Researcher: How does a binder cover exposed hydrophobic side chains while accommodating the charges among them? That is the problem on the strands and loops of bacterial small ribosomal subunit protein bS6.

The target sequence is: MQNSSYEVVFIVKPDAAEETLKGILQKVRDTIGGLKGEVAGADEWGKRQFAYLIRNYQDGYYFLVTFSGAPSVPKEVERTLRLNENVLRYQTVRIIREKSAAATRESQEVKSV

The starting minibinder, of 89 residues, is: GSYDEFDVLFEIAERAAKRGLEAAARRFLLLIILFFEDKEDAEDIQDEFNEAENKEERKKVFEEALKKLPAEDEAFKEFFKEFIEKFFQ

Computed backbone of the complex, before any changes:
């Protein structure tokens, strides 16, 4: 099996309690780990207004999770998000590496940039 | 305000510029396709983005993506067009 890198963004209902938000994110992490994937990062972008109503909501909480694994990992992550009533939207992109991990390490050494 | 919805896009572009324009462009694209109603359309746009080899080709992918957004969202599309022009200067 060949591992790839992915990013998923998802939006959670604006009235979800903090514990629900943490629970959804933790479930995503657990799904990735349970399929032997690896979470590279998780960002909470906060509550943002939409350009139009999504299921009668005018805002929602945005999350970005960067992870790697076999192709089954993003599929199961999306299934997890699809089944959660608090998740309004989600999308995943596959990260196509340009050259190598060496280029990635060189970029990380510049922390102040 | 209604303009706050674009703060996420602007913040992502600024943070990703520190890590490379391709990373910024990918996250920007992800935010656009997040509003697609058809997952196949989102996958097609992702494929076009992955095949793009330069800035100009990536800009065209974003322009195609805007055409697939819901029609009732014209104010968002116009604001987004301006953002794309600025981002791909």
């Amino acid at each position: 099996m060949q591992n790839s890198s992915y990013e998923v963004v998802f939006i959670v209902k604006p009235d979800a309690a903090e514990e629900t938000l943490k629970g959804i994110l933790q479930k995503v992490r657990d799904t990735i780990g349970g399929l032997k994937g690896e979470v590279a990062g998780a960002d909470e972008w906060g509550k943002r207004q939409f350009a139009y109503l999504i299921r009668n909501y005018q805002d929602g909480y945005y999350f970005l999770v960067t992870f790697s694994g076999a192709p089954s990992v993003p599929k199961e992550v999306e299934r997890t998000l699809r089944l959660n009533e608090n998740v309004l939207r989600y999308q995943t992109v596959r990260i196509i590496r340009e050259k190598s991990a060496a280029a990635t390490r060189e970029s990380q050494e510049v922390k102040s940039v | 305000g209604s303009y706050d919805e674009f703060d996420v896009l602007f913040e992502i572009a600024e943070r990703a510029a520190k890590r490379g324009l391709e990373a910024a462009a990918r996250r920007f694209l992800l935010l656009i396709i997040l509003f697609f109603e058809d997952k196949e359309d989102a996958e097609d746009i992702q494929d076009e983005f992955n095949e793009a080899e330069n800035k100009e080709e990536r800009k065209k992918v974003f322009e195609e993506a805007l055409k697939k957004l819901p029609a009732e969202d014209e104010a968002f599309k116009e604001f987004f067009k301006e953002f794309i022009e600025k981002f791909f200067q």

Modeller: All structures and binding effects here are computed predictions, not experimental measurements. Each candidate is compared with the parent, the best design so far.

Researcher: What does L34Q do in the binder's second helix?

Modeller: It is predicted to impair binding. An amide replaces a hydrophobic side chain, but neither design docks reliably enough to show why that matters.

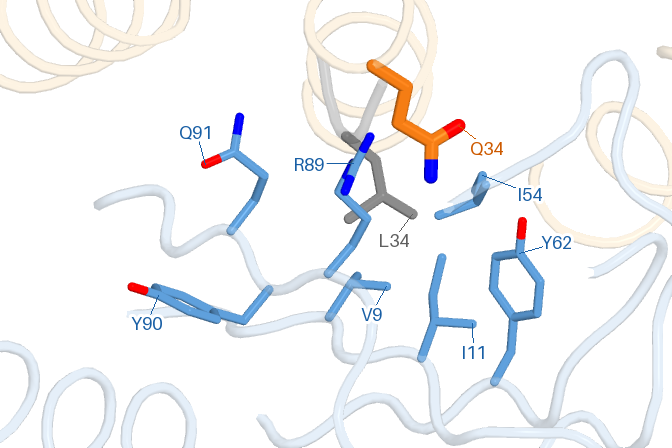
L34Q is shown with target I11, Y62 and Y90, the old side chain gray, the new one orange and target residues blue. Only one of the repeated predictions is pictured each time, with dashes for its possible hydrogen bonds; a bond that most other predictions lack is treated as absent in the text.

Researcher: And E5M, in a loop near the binder's N terminus?

Modeller: Predicted binding is essentially unchanged, so the parent stays. Methionine removes a negative charge, yet the binder's placement remains uncertain.

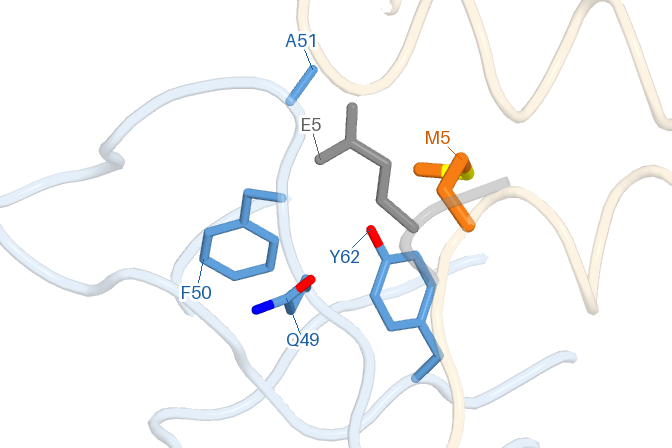
E5M is shown with target Q49, F50 and A51.

Researcher: What about an aromatic ring, with L34Y?

Modeller: This is a poorer predicted binder. Tyrosine, like glutamine, is more polar than leucine, which may matter, though there is no dependable structure to support that.

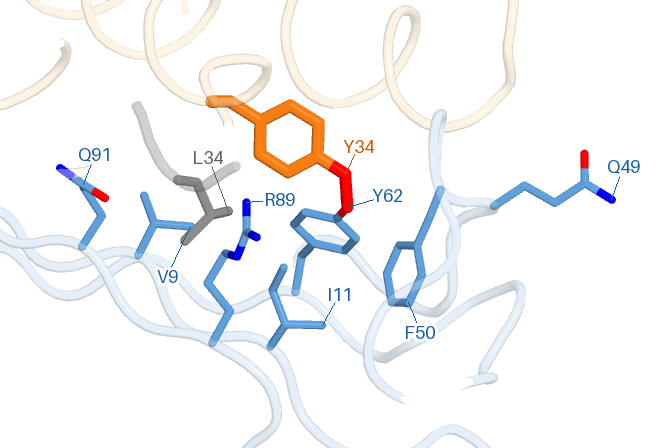
L34Y appears with target I11, F50 and Y62.

Researcher: How does L30I fare, a turn earlier on that helix?

Modeller: Predicted binding is improved, and this candidate becomes the parent. The binder now docks convincingly, with I30 against target E7, V9 and V93. Isoleucine branches closer to the backbone than leucine and may fit these strands more snugly.

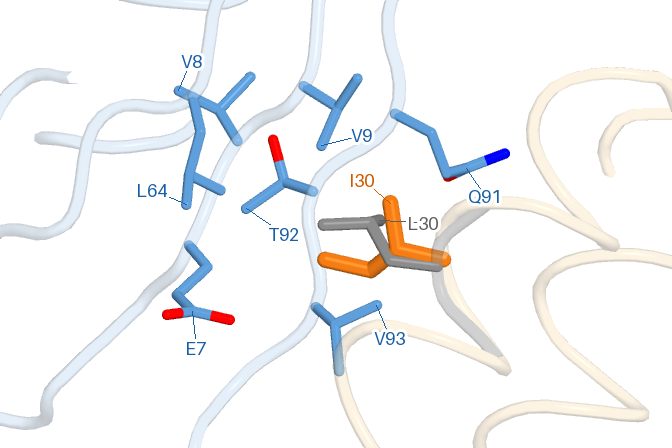
L30I is drawn with target E7, V9 and V93.

Researcher: Keeping I30, what of E22V+E53Y, in helix 2 and a loop?

Modeller: The pair is expected to hurt. Binder E22 lies against target R97, which binder E53 grazes; their replacements only brush target S107 and E106. The binder shifts, and although its K39 gains hydrogen bonds, its R26 loses a salt bridge to target E7.

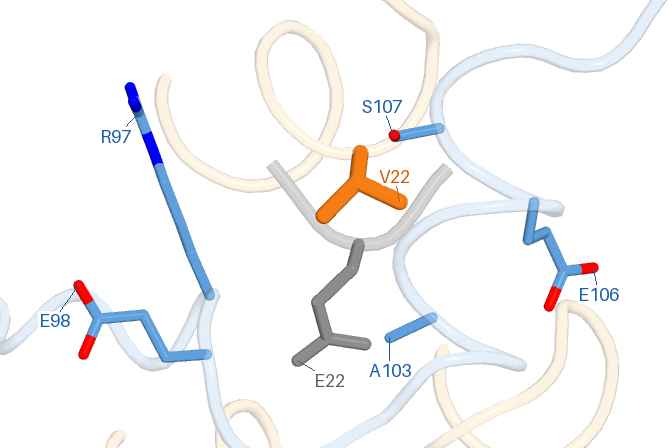
E22V is shown with target R97, E106 and S107.

Researcher: And F35V+A42G, in helices 2 and 3?

Modeller: Predicted binding is greatly reduced. The parent's F35 nestles against target F50, Y52 and I54, while its A42 skims target Q91. The candidate cannot be placed reliably. Valine may be too short for that patch, and glycine may loosen the helix.

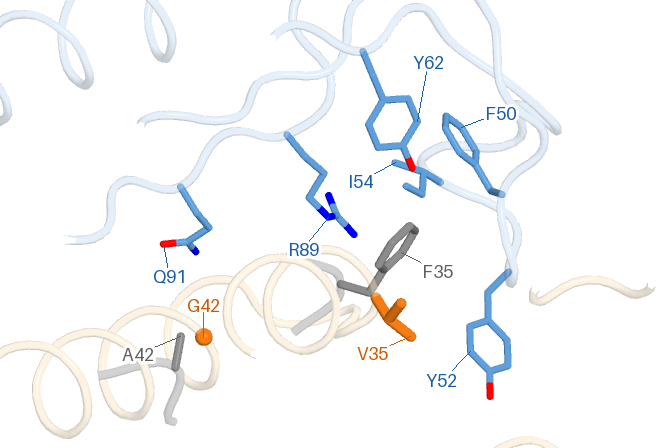
F35V+A42G is shown with target F50, Y52, I54 and Q91.

Researcher: What happens with I30H+F35Y?

Modeller: It is predicted to diminish binding, and the docking becomes uncertain. Both changes add polar groups where the parent meets hydrophobic surface, around target V9 and F50 respectively. Either could be responsible.

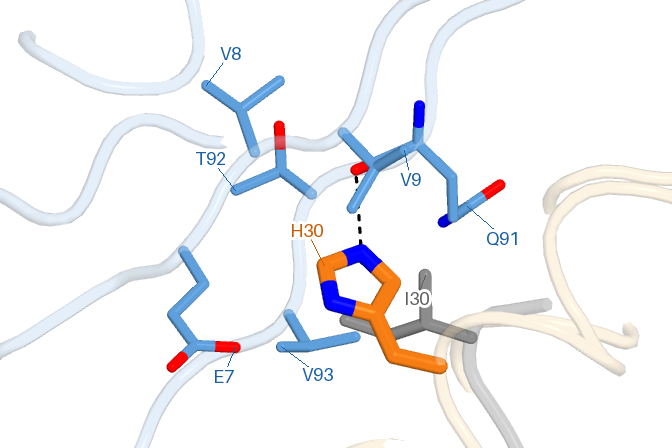
I30H appears with target E7, V9 and V93.

Researcher: How about E5R+A42Q?

Modeller: That gives a much poorer predicted binder. In the parent, E5 hydrogen-bonds to the backbone of target A51, and binder A42 just reaches target Q91. One change reverses a charge and the other adds bulk, but no trustworthy arrangement remains to explain the drop.

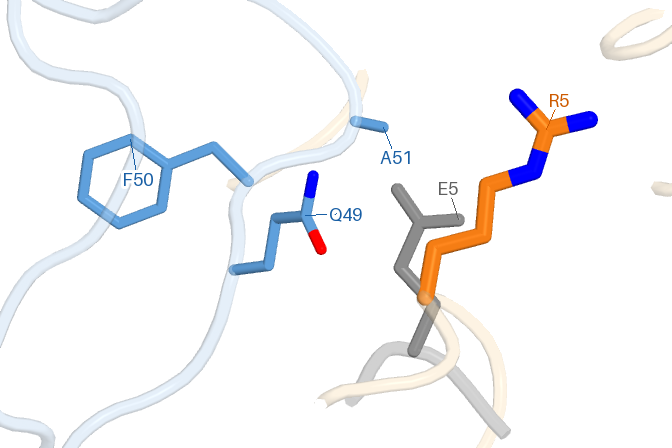
E5R is drawn with target Q49, F50 and A51.

Researcher: What does E22A do alone?

Modeller: It is expected to hurt, and leaves the placement unclear. Like valine, alanine removes the acid beside target R97, suggesting that an opposite charge there is useful.

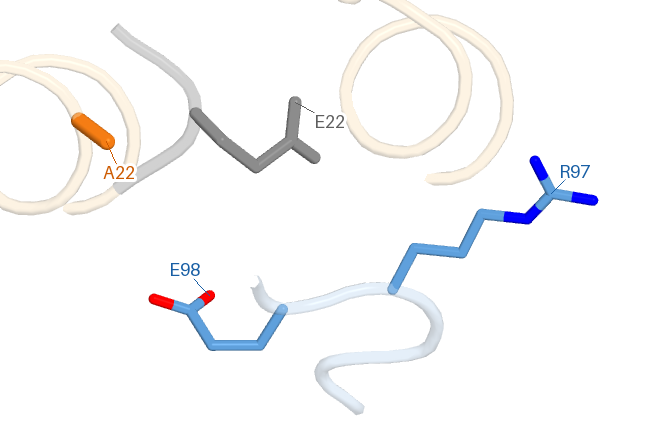
E22A is shown with target R97 and E98.

Researcher: And I30Y+L34Q?

Modeller: Together they are predicted to impair binding severely. The parent's I30 covers target V9 and V93, and its L34 meets target I11, R89, Y90 and Q91. The candidate has no well-defined position; a bulky ring and a polar amide may spoil that fit.

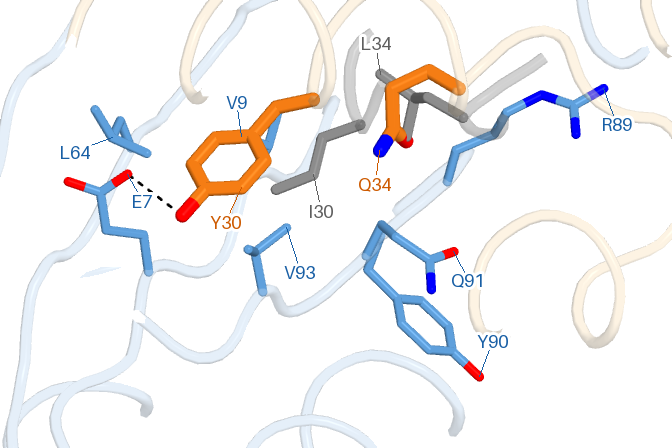
I30Y+L34Q appears with target V9, R89, Y90 and V93.

Researcher: What about K39N, in helix 3?

Modeller: Predicted binding is sharply reduced, and reliable docking is lost. Binder K39 has no persistent target partner in this parent, so the contacts do not explain it.

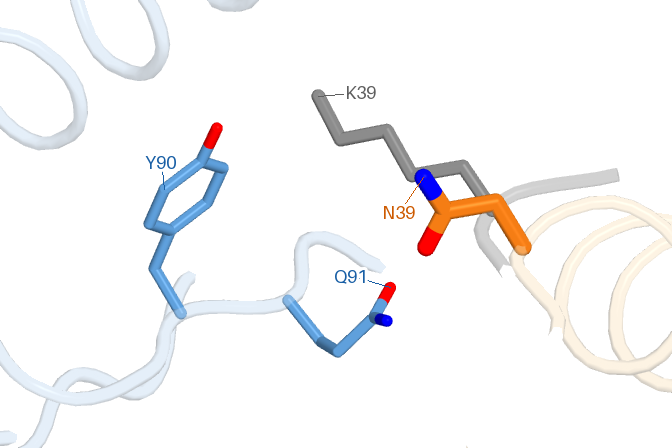
K39N is shown with target Y90 and Q91.

Researcher: How does L9I+D73A fare, in helix 1 and a later loop?

Modeller: It is a better predicted binder, and both changes carry forward. Binder position 9 makes no lasting contact either way, but A73 settles against target Y52, which the aspartate does not. A methyl group plausibly suits that ring better than a carboxylate. The binder also shifts: its K39 gains hydrogen bonds to target Q91 and the Y90 backbone, while some contacts with target R97 lapse. Neither change can take sole credit.

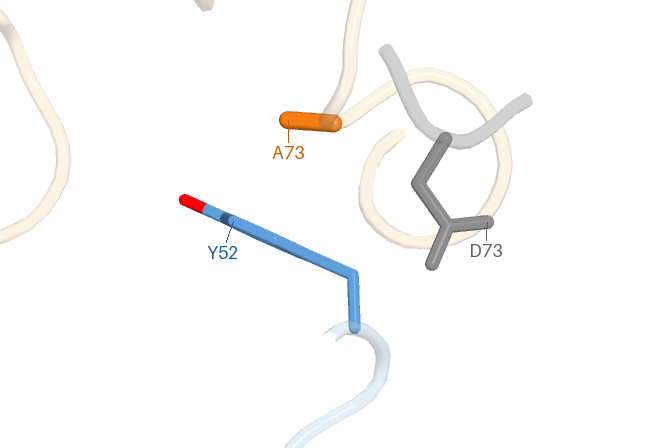
D73A is shown with target Y52, the old binder overlaid on the new pose.

Researcher: On this parent, what does E5R+Q46R do?

Modeller: It is predicted to diminish binding. Binder position 5 loses contact with target Q49. In helix 3, the parent's Q46 hydrogen-bonds to the backbone of target T92 and R94, whereas arginine only skims that strand. The binder moves, losing its K39 hydrogen bonds too.

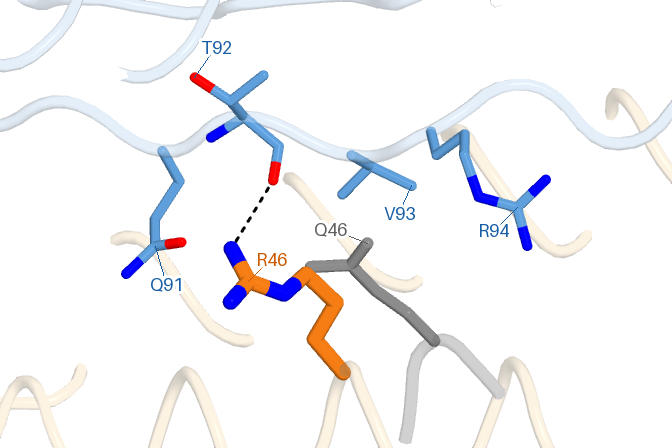
Q46R is drawn with target Q91, T92, V93 and R94.

Researcher: And K39L+N50L, both in helix 3?

Modeller: This candidate is expected to hurt binding badly. Binder position 50 rests on target I96 either way, but L39 merely grazes target Q91 and lacks lysine's hydrogen bonds. Alongside K39N, that suggests lysine matters here, perhaps for more than those bonds.

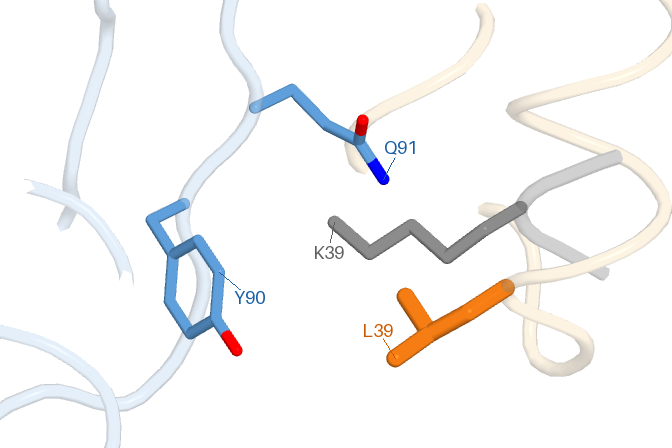
K39L appears with target Y90 and Q91.

Researcher: What about E5R by itself?

Modeller: It is predicted to boost binding greatly, and joins the parent. Arginine touches target Q49 just as glutamate does. Elsewhere, binder E22 regains close contact with target R97 and binder F35 adds target F50 and A51, though binder A73 leaves target Y52. The benefit may therefore be indirect. The earlier losses with E5R probably involve its companions, especially Q46R, which shares this candidate's parent.

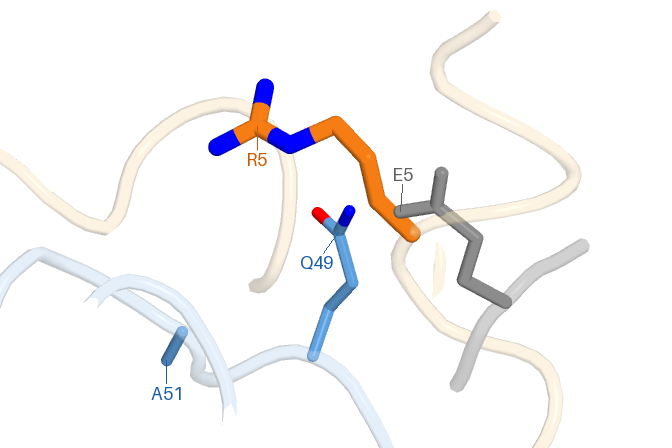
E5R is shown with target Q49 and A51.

Researcher: How does E22D+F35L compare?

Modeller: It is a far poorer predicted binder. The parent's E22 forms a salt bridge with target R97; the shorter aspartate lies against target E98 instead. Binder L35 keeps its hold on target Y52 but loses phenylalanine's contacts with target I11, F50, A51 and I54. Preserving charge and hydrophobicity seems insufficient without reach.

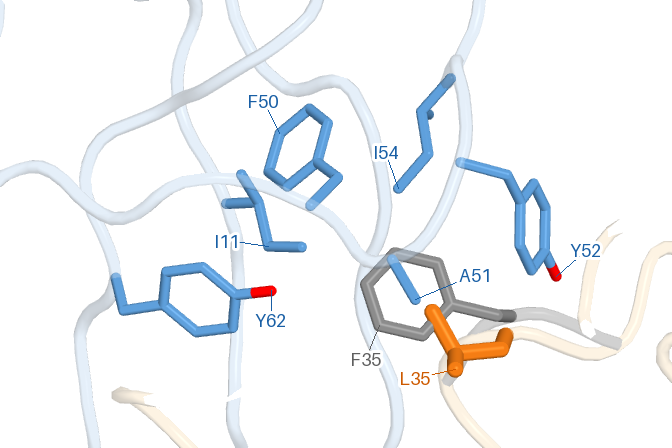
F35L is drawn with target I11, F50, A51, Y52 and I54.

Researcher: And Q46K+E72K?

Modeller: The pair is predicted to improve binding and is kept. Binder K46 retains glutamine's contact with target V93 and hydrogen bond to the T92 backbone, adding one to target Q91. Slender lysine may fit where arginine's broad tip does not. In the binder's loop, position 72 stays on target Y52 and A73 returns to it, while binder K39 loses its bond to target Y90. The two changes' contributions cannot be separated.

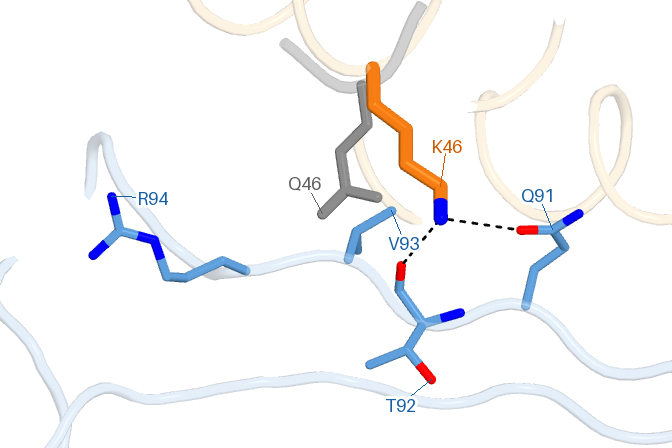
Q46K appears with target Q91, T92 and V93.

Researcher: What does A75D do, in helix 5?

Modeller: Predicted binding is about the same, so the parent is retained. Neither side chain consistently reaches the target.

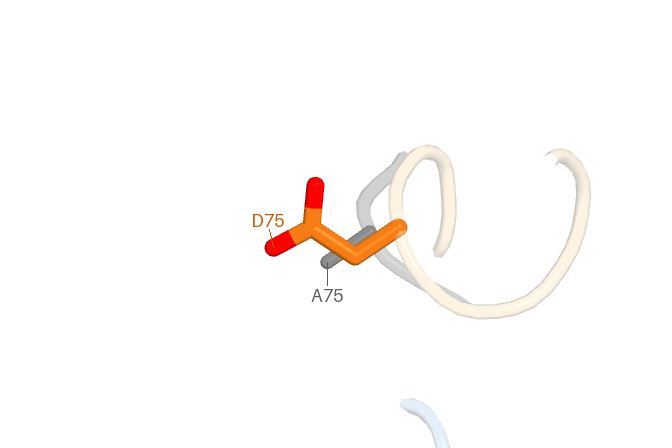
A75D is shown, with no target residue near enough to draw.

Researcher: Which design is best overall?

Modeller: The one carrying E5R+L9I+L30I+Q46K+E72K+D73A, a far better predicted binder than the start.

Its sequence is: GSYDRFDVIFEIAERAAKRGLEAAARRFLILIILFFEDKEDAEDIKDEFNEAENKEERKKVFEEALKKLPAKAEAFKEFFKEFIEKFFQ

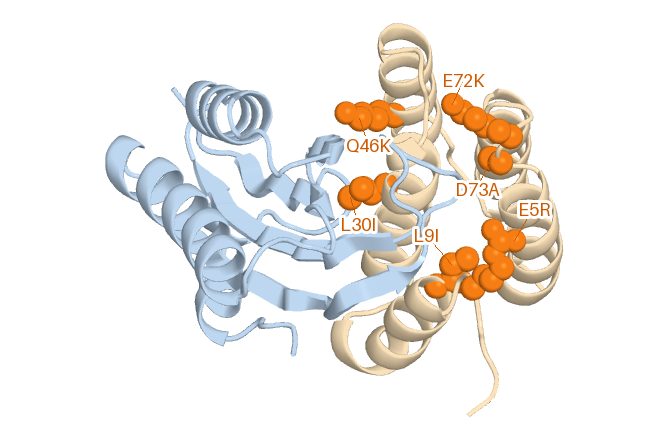
The whole final complex is shown with the target pale blue, the binder pale orange and side chains that differ from the start as orange spheres.

Researcher: So what does this target want from a binder?

Modeller: The predictions favor a closely fitted hydrophobic face on binder helix 2: isoleucine at 30 over target V9 and V93, leucine at 34 against target Y62 and Y90, and phenylalanine at 35 across target F50, Y52 and I54.

Complementary charges surround it. Binder E22 pairs with target R97, binder R26 and R27 with target E7, and binder D7 and E11 with target R48, though of these only E22 is varied here. The predictions also favor arginine at binder position 5, lysine at 39 and, as parts of paired changes, lysine at 46 and alanine at 73.

They argue against polar replacements at binder positions 30, 34 and 35, shorter side chains at 22 and 35, and arginine at 46, with the caution that several of these appear only in combination.